User: The target is a DUF4242 domain-containing protein from Roseobacteraceae: MDLYMIRRRSAWADESELEKTAETSARIGNEDMPDKVRWIRSYVIKERDGRLGTACIYEAVDEDALREHARCVGMPGDDILPIGATVVVRPDPA
The starting design is an 83-residue minibinder: MSKEERDMELLLRVFDIAEREVRKRFPNYVVVGGTATMIREDFFMFDFWLRLKGSDAKYNIKVTVFVDLDENGDPWMNFVVEQ

Predicted starting complex, target first:
Amino acid sequence: MDLYMIRRRSAWADESELEKTAETSARIGNEDMPDKVRWIRSYVIKERDGRLGTACIYEAVDEDALREHARCVGMPGDDILPIGATVVVRPDPA
Amino acid sequence: MSKEERDMELLLRVFDIAEREVRKRFPNYVVVGGTATMIREDFFMFDFWLRLKGSDAKYNIKVTVFVDLDENGDPWMNFVVEQ
Repeated sequence: MDLYMIRRRSAWADESELEKTAETSARIGNEDMPDKVRWIRSYVIKERDGRLGTACIYEAVDEDALREHARCVGMPGDDILPIGATVVVRPDPA
Repeated sequence: MSKEERDMELLLRVFDIAEREVRKRFPNYVVVGGTATMIREDFFMFDFWLRLKGSDAKYNIKVTVFVDLDENGDPWMNFVVEQ
């Protein structure tokens, strides 16, 4: 499976709505699609409009698996971004 | 100049902008590590590890910065603090 990020901008009104979606997301991924998607972590972002968005990191077999997972959960699944690693490490001050 | 070279130059330039903003927002900390990922040409994810000044810990907090660039190349940043 490969790494993907899904950016979901301004999709939730508040933390309560997001938490309900996150519970469904975990259940669908773990119980219905465990061989196709694996949720890694999510960053919750307060958007300019005061709503909540996310940047969510998944492992998945392909983008279609992520679109199906999002469809089953009932959340946006259009902005799927393959993650390639470009790593720059700043040395500690000596 | 290749696309890869242009992307690396952009990545490092945006990383430097983000690091300066982290230093401004967290003045009691020292940046002790950083990684950079270009998600796309206008969207970036940076991880910064910060150590509180005077601490003997390896680091105390991790700050993830998401940077969006608008059509003029001007950054908009979102900060997520962990631990």
Where do they meet?

Model: Mostly along the target's strands. Binder G34 pairs backbone to backbone with target V89 and R90, while binder I39, F43, M45 and F66 cover a hydrophobic surface including target M5, Y43, I45 and L81. Binder E19, D68 and E82 form salt bridges with target R90, R9 and R41, respectively. All structures and outcomes here are computed, not measured.

User: Do R40K and L50F make this a better binder?

Model: Yes, they are predicted to, and both are carried forward. Binder R40 forms a salt bridge with target D79 and packs against L81, but sits near the target's positive R9. K40 gives up the bridge and most of that packing, yet escapes the like charge, which may help. Binder T35 also gains contact with target T86. Position 50 has no lasting target contact either way, though neither substitution is tested alone.

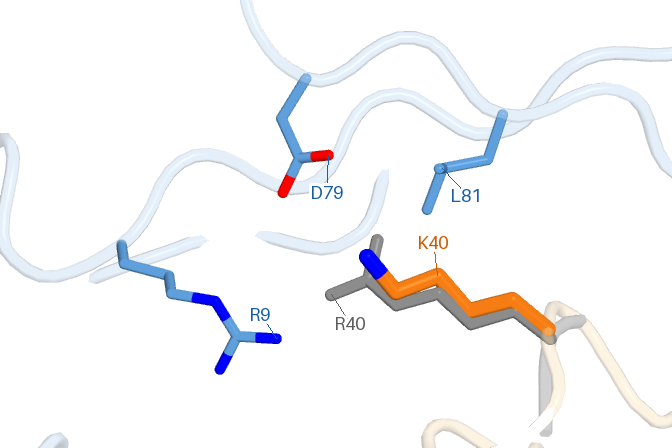
R40K near target R9, D79 and L81, with the old side chain gray, the new one orange and target residues blue. These views use one predicted model apiece and draw its polar contacts as dashes; the text goes by what most predictions agree on, which may be fewer bonds.

User: Is the mutant with F15Y, E19I, V31I and A36M predicted to bind more strongly?

Model: No, it appears to bind far more weakly, with no reliable bound structure. Beforehand, binder F15 rests on target V89, E19 pairs with target R90, V31 grazes that arginine, and A36 shares a backbone hydrogen bond with target V87. Losing E19's charge is a plausible cause, but any of the substitutions could contribute.

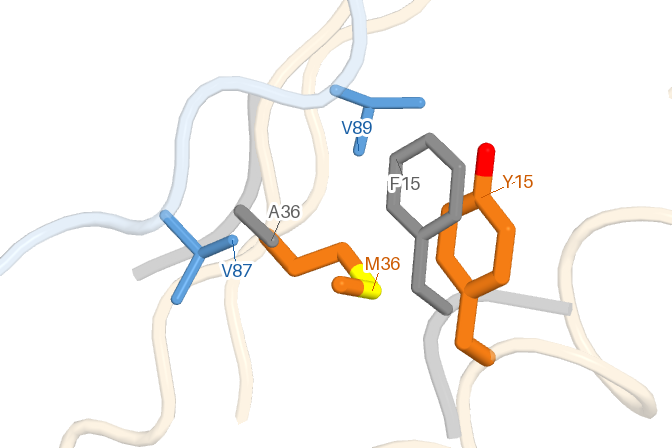
A36M and F15Y with target V87 and V89.

User: Could G33Y weaken the interaction?

Model: Yes, the prediction is much weaker binding. Binder G33, in the first strand, only brushes target R90, P91 and P93. A bulky ring beside the backbone pairing may be hard to accommodate in this design, but the mutant cannot be placed confidently enough to tell.

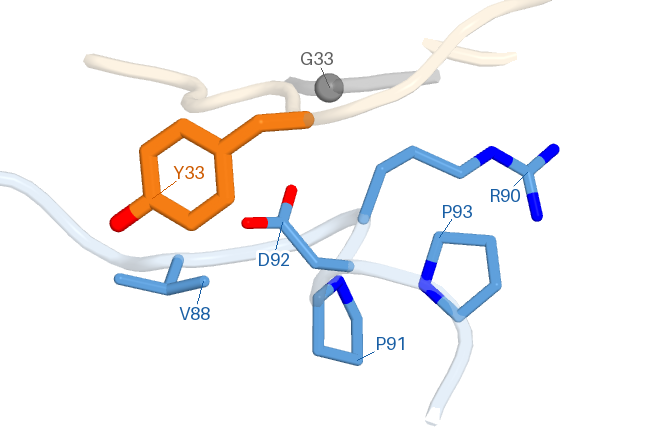
G33Y with target V88, R90, P91, D92 and P93.

User: Would K58D with D68E disrupt binding?

Model: Yes, predicted binding suffers. Binder loop residue K58 packs against target A94 and hydrogen-bonds to its backbone, whereas D58 hardly reaches it. Binder V32 and T35 also lose their packing on target P93 and T86. The longer E68 keeps the salt bridge to target R9 and adds R7, apparently without offsetting those losses.

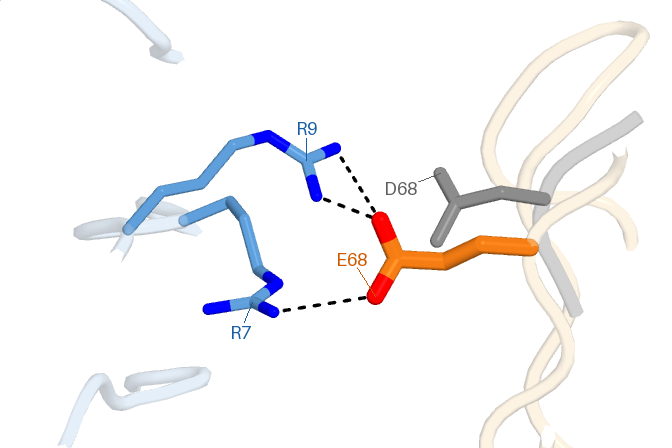
D68E with target R7 and R9.

User: Suppose someone swaps in L12K and T37I. Is that an upgrade?

Model: No, a large predicted downgrade, with no dependable pose. Binder L12 lies lightly against target V89, and binder T37 hydrogen-bonds to target T86. Lysine brings charge toward a nonpolar neighbor and isoleucine removes a hydroxyl, so either could be responsible.

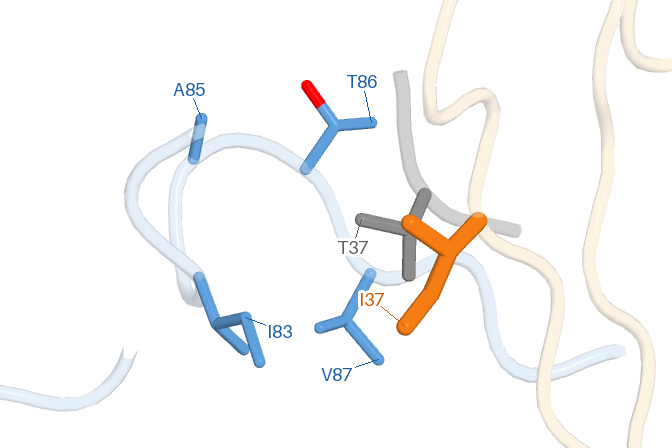
T37I with target I83, A85, T86 and V87.

User: Does T37S make it a better binder?

Model: No, a far worse one in the prediction, and its placement is uncertain. Serine could in principle keep the hydrogen bond to target T86, so threonine's methyl group or its preference for strands may matter too.

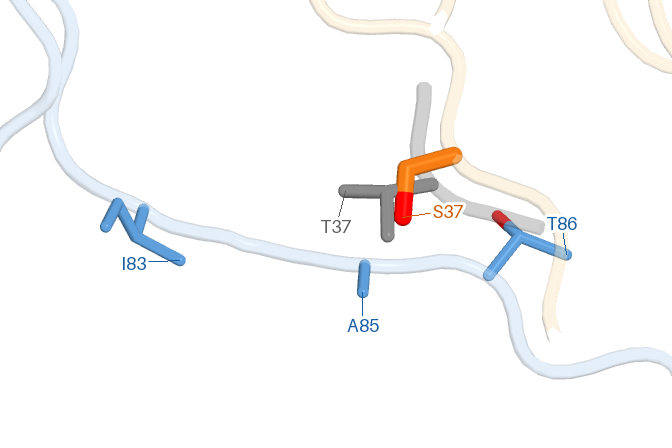
T37S with target I83, A85 and T86.

User: Is the E19L mutant predicted to bind more strongly?

Model: No, far more weakly, and no convincing complex emerges. Leucine suits a helix but cannot replace binder E19's salt bridge to target R90. Together with the mutant containing E19I, this suggests the negative charge matters.

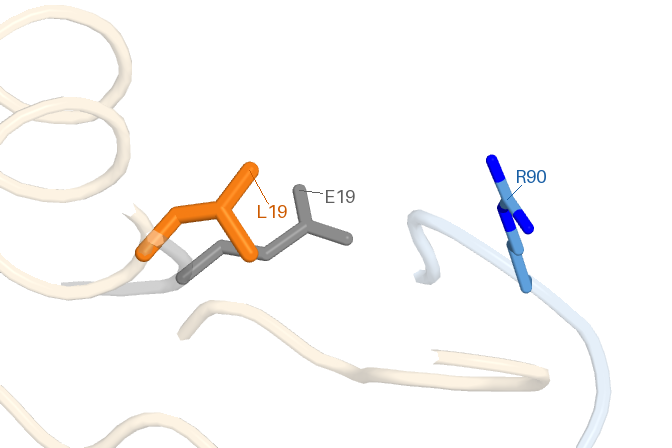
E19L with target R90.

User: Could M45S weaken the interaction?

Model: Yes, it is expected to weaken it greatly. Binder M45 reaches from the second strand to target M5 and I57 in the best design so far. The mutant has no trustworthy pose, but small, polar serine probably leaves that hydrophobic patch poorly covered.

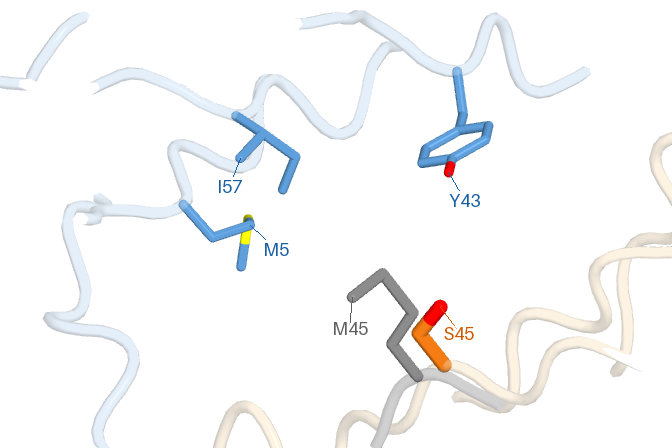
M45S with target M5, Y43 and I57.

User: Would I39V with E82F disrupt binding?

Model: Yes, computed binding is weaker. Binder V39, though smaller, still touches target M5 and L81. Binder F82 trades the salt bridge with target R41 for packing against Y43. That trade may be the cost, although the two effects are not separated.

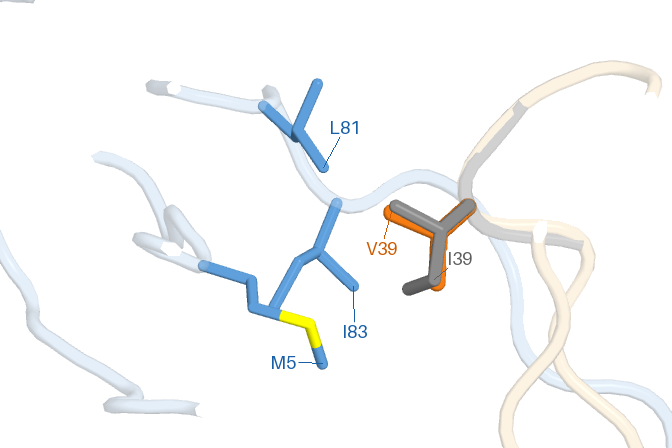
I39V with target M5, L81 and I83.

User: Suppose F66L and V80T go in. Is that an upgrade?

Model: No, the prediction is more of a wash, so neither is kept. Binder L66 retains target Y43 and I45 but loses M5 and A55, while T80, like valine, rests on target Y43. Gains elsewhere may compensate: binder K40 packs against target L81, F43 meets target A55, and D68 pairs with target R7.

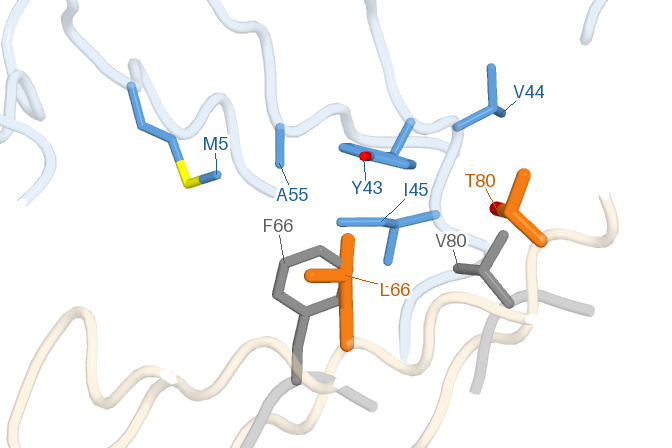
F66L and V80T with target M5, Y43, V44, I45 and A55.

User: Does I39L make it a better binder?

Model: Yes, by prediction it does, and it joins R40K and L50F in the best design so far. Binder L39 keeps target M5 but leaves L81, which binder K40 now packs against. Leucine is isoleucine's size, so its different branching may let these neighbors fit better.

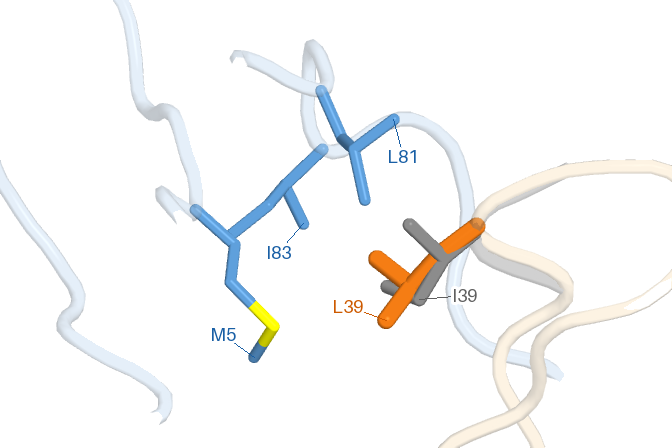
I39L with target M5, L81 and I83.

User: With L39 in place, is G33Y predicted to bind more strongly?

Model: No, it again appears far weaker. Binder G33 skims target R90 and P91, and the tyrosine mutant has no credible bound arrangement, so there are no new contacts to explain the loss.

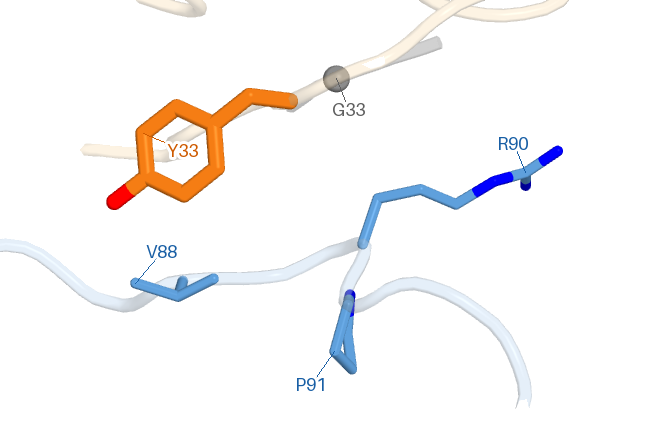
G33Y with target V88, R90 and P91.

User: Could F66L alone weaken the interaction?

Model: Yes, it is predicted to. Binder F66 spans target M5, Y43, I45 and A55, while leucine reaches only Y43 and I45. Binder F43 shifts from target M5 to I45 and A55, and binder M45 picks up target Y43. Thinner coverage of M5 may explain the decline.

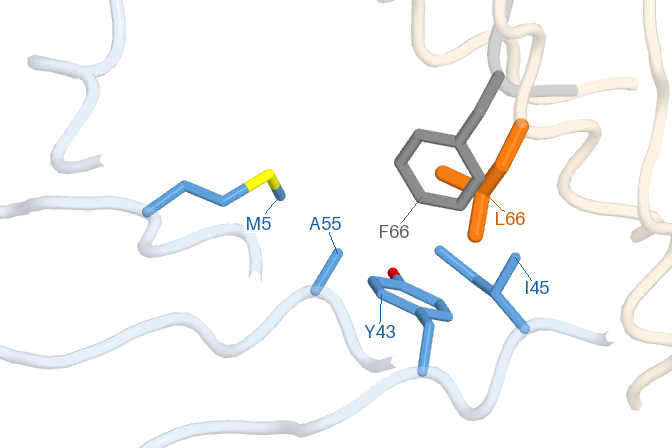
F66L with target M5, Y43, I45 and A55.

User: Would G33Y with D47N disrupt binding?

Model: Yes, modelled binding is badly disrupted. Binder Y33 lies against target V88, and N47 loses aspartate's faint contact with target Y43. Binder R23 and V31 gain polar contacts with target D92, but binder M8 and L11 leave target V87, and E19 loses its bridge to target R90. The binder helix seems to shift at a cost.

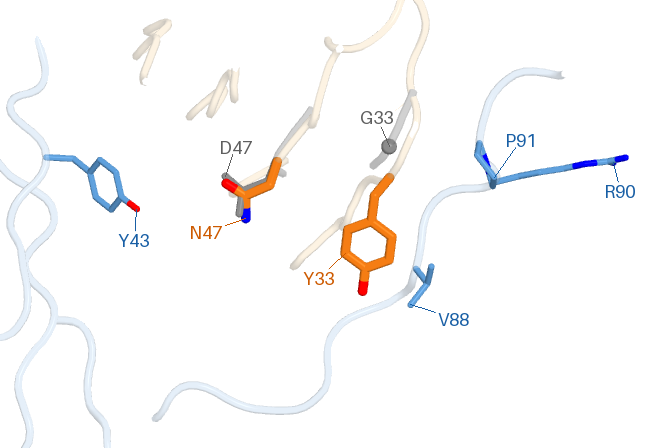
G33Y and D47N with target Y43, V88, R90 and P91.

User: Suppose someone swaps in G33Y and V80Y. Is that an upgrade?

Model: Yes, a predicted upgrade, and both are kept. Binder Y33 packs against target V88 and P91. Binder Y80 keeps valine's contact with target Y43 and adds packing on target V44 and a hydrogen bond to its backbone. Binder V31 gains target R90, and binder D42 pairs with target R9, though binder K40 now nears that like charge. Since G33Y alone fares badly in the same design, V80Y makes the difference, perhaps by anchoring a pose that accommodates Y33. V80Y alone is untested.

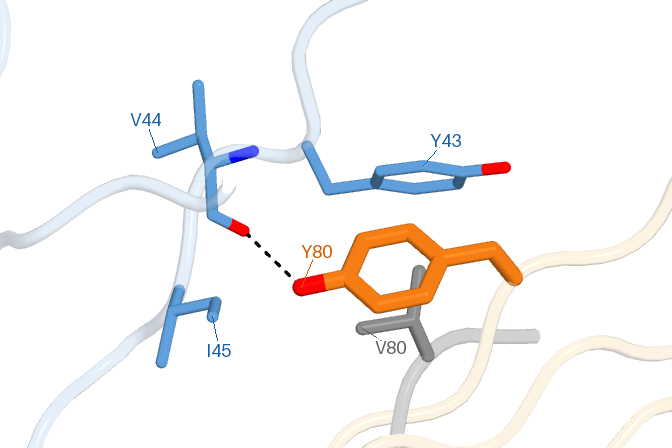
V80Y with target Y43, V44 and I45.

User: Do L39F, E41R, F50L and F66L make it a better binder?

Model: Yes, they are predicted to, and all are kept. Binder F39 holds target M5 and adds I83, while binder L66 gives up target M5 and A55, keeps Y43 and gains I45. Binder F43 leaves target L81 to cover M5 and A55, and binder M45 gains target Y43. Binder R41 and L50 make no stable target contact. The ring at 39 may compensate for the one lost at 66, but no single substitution can be credited.

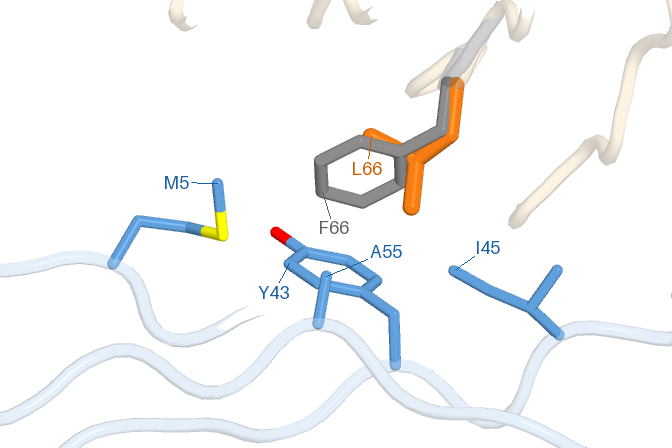
F66L with target M5, Y43, I45 and A55.

User: Which design is best overall?

Model: That mutant, which has a confident modelled interface and is predicted to bind far better than the start. It carries G33Y, I39F, R40K, E41R, F66L and V80Y: MSKEERDMELLLRVFDIAEREVRKRFPNYVVVYGTATMFKRDFFMFDFWLRLKGSDAKYNIKVTVLVDLDENGDPWMNFYVEQ

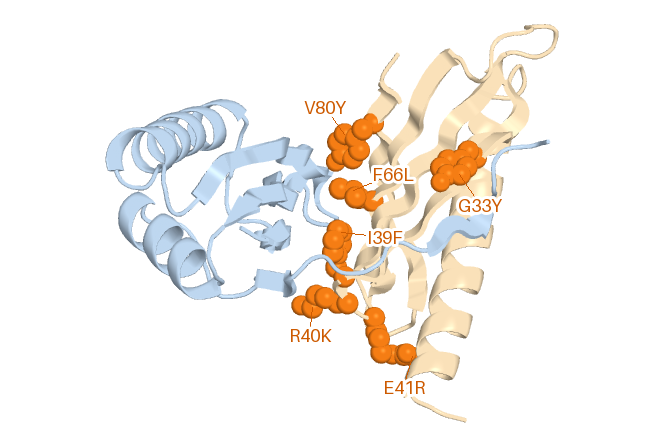
The final complex, with the target pale blue, the binder pale orange and side chains that differ from the start as orange spheres.

User: What does this target want from a binder?

Model: The predictions favor a strand whose backbone, at binder G34 and A36, pairs with target V87, V89 and R90, with threonine at 37 hydrogen-bonding to target T86. They favor large hydrophobic side chains at binder 39, 43, 45 and 66, fitted as a group over target M5, Y43, I45 and A55, and tyrosine at 80 reaching target V44. Around that core, acidic binder residues meet target arginines: D16 and E19 at R90, D42 and D68 at R9, D70 at R48, and E82 at R41.

They disfavor removing the charge at binder 19, or shrinking 37 or 45 to serine. Tyrosine at 33 and leucine at 66 are disfavored alone, and appear in improved designs only alongside other substitutions.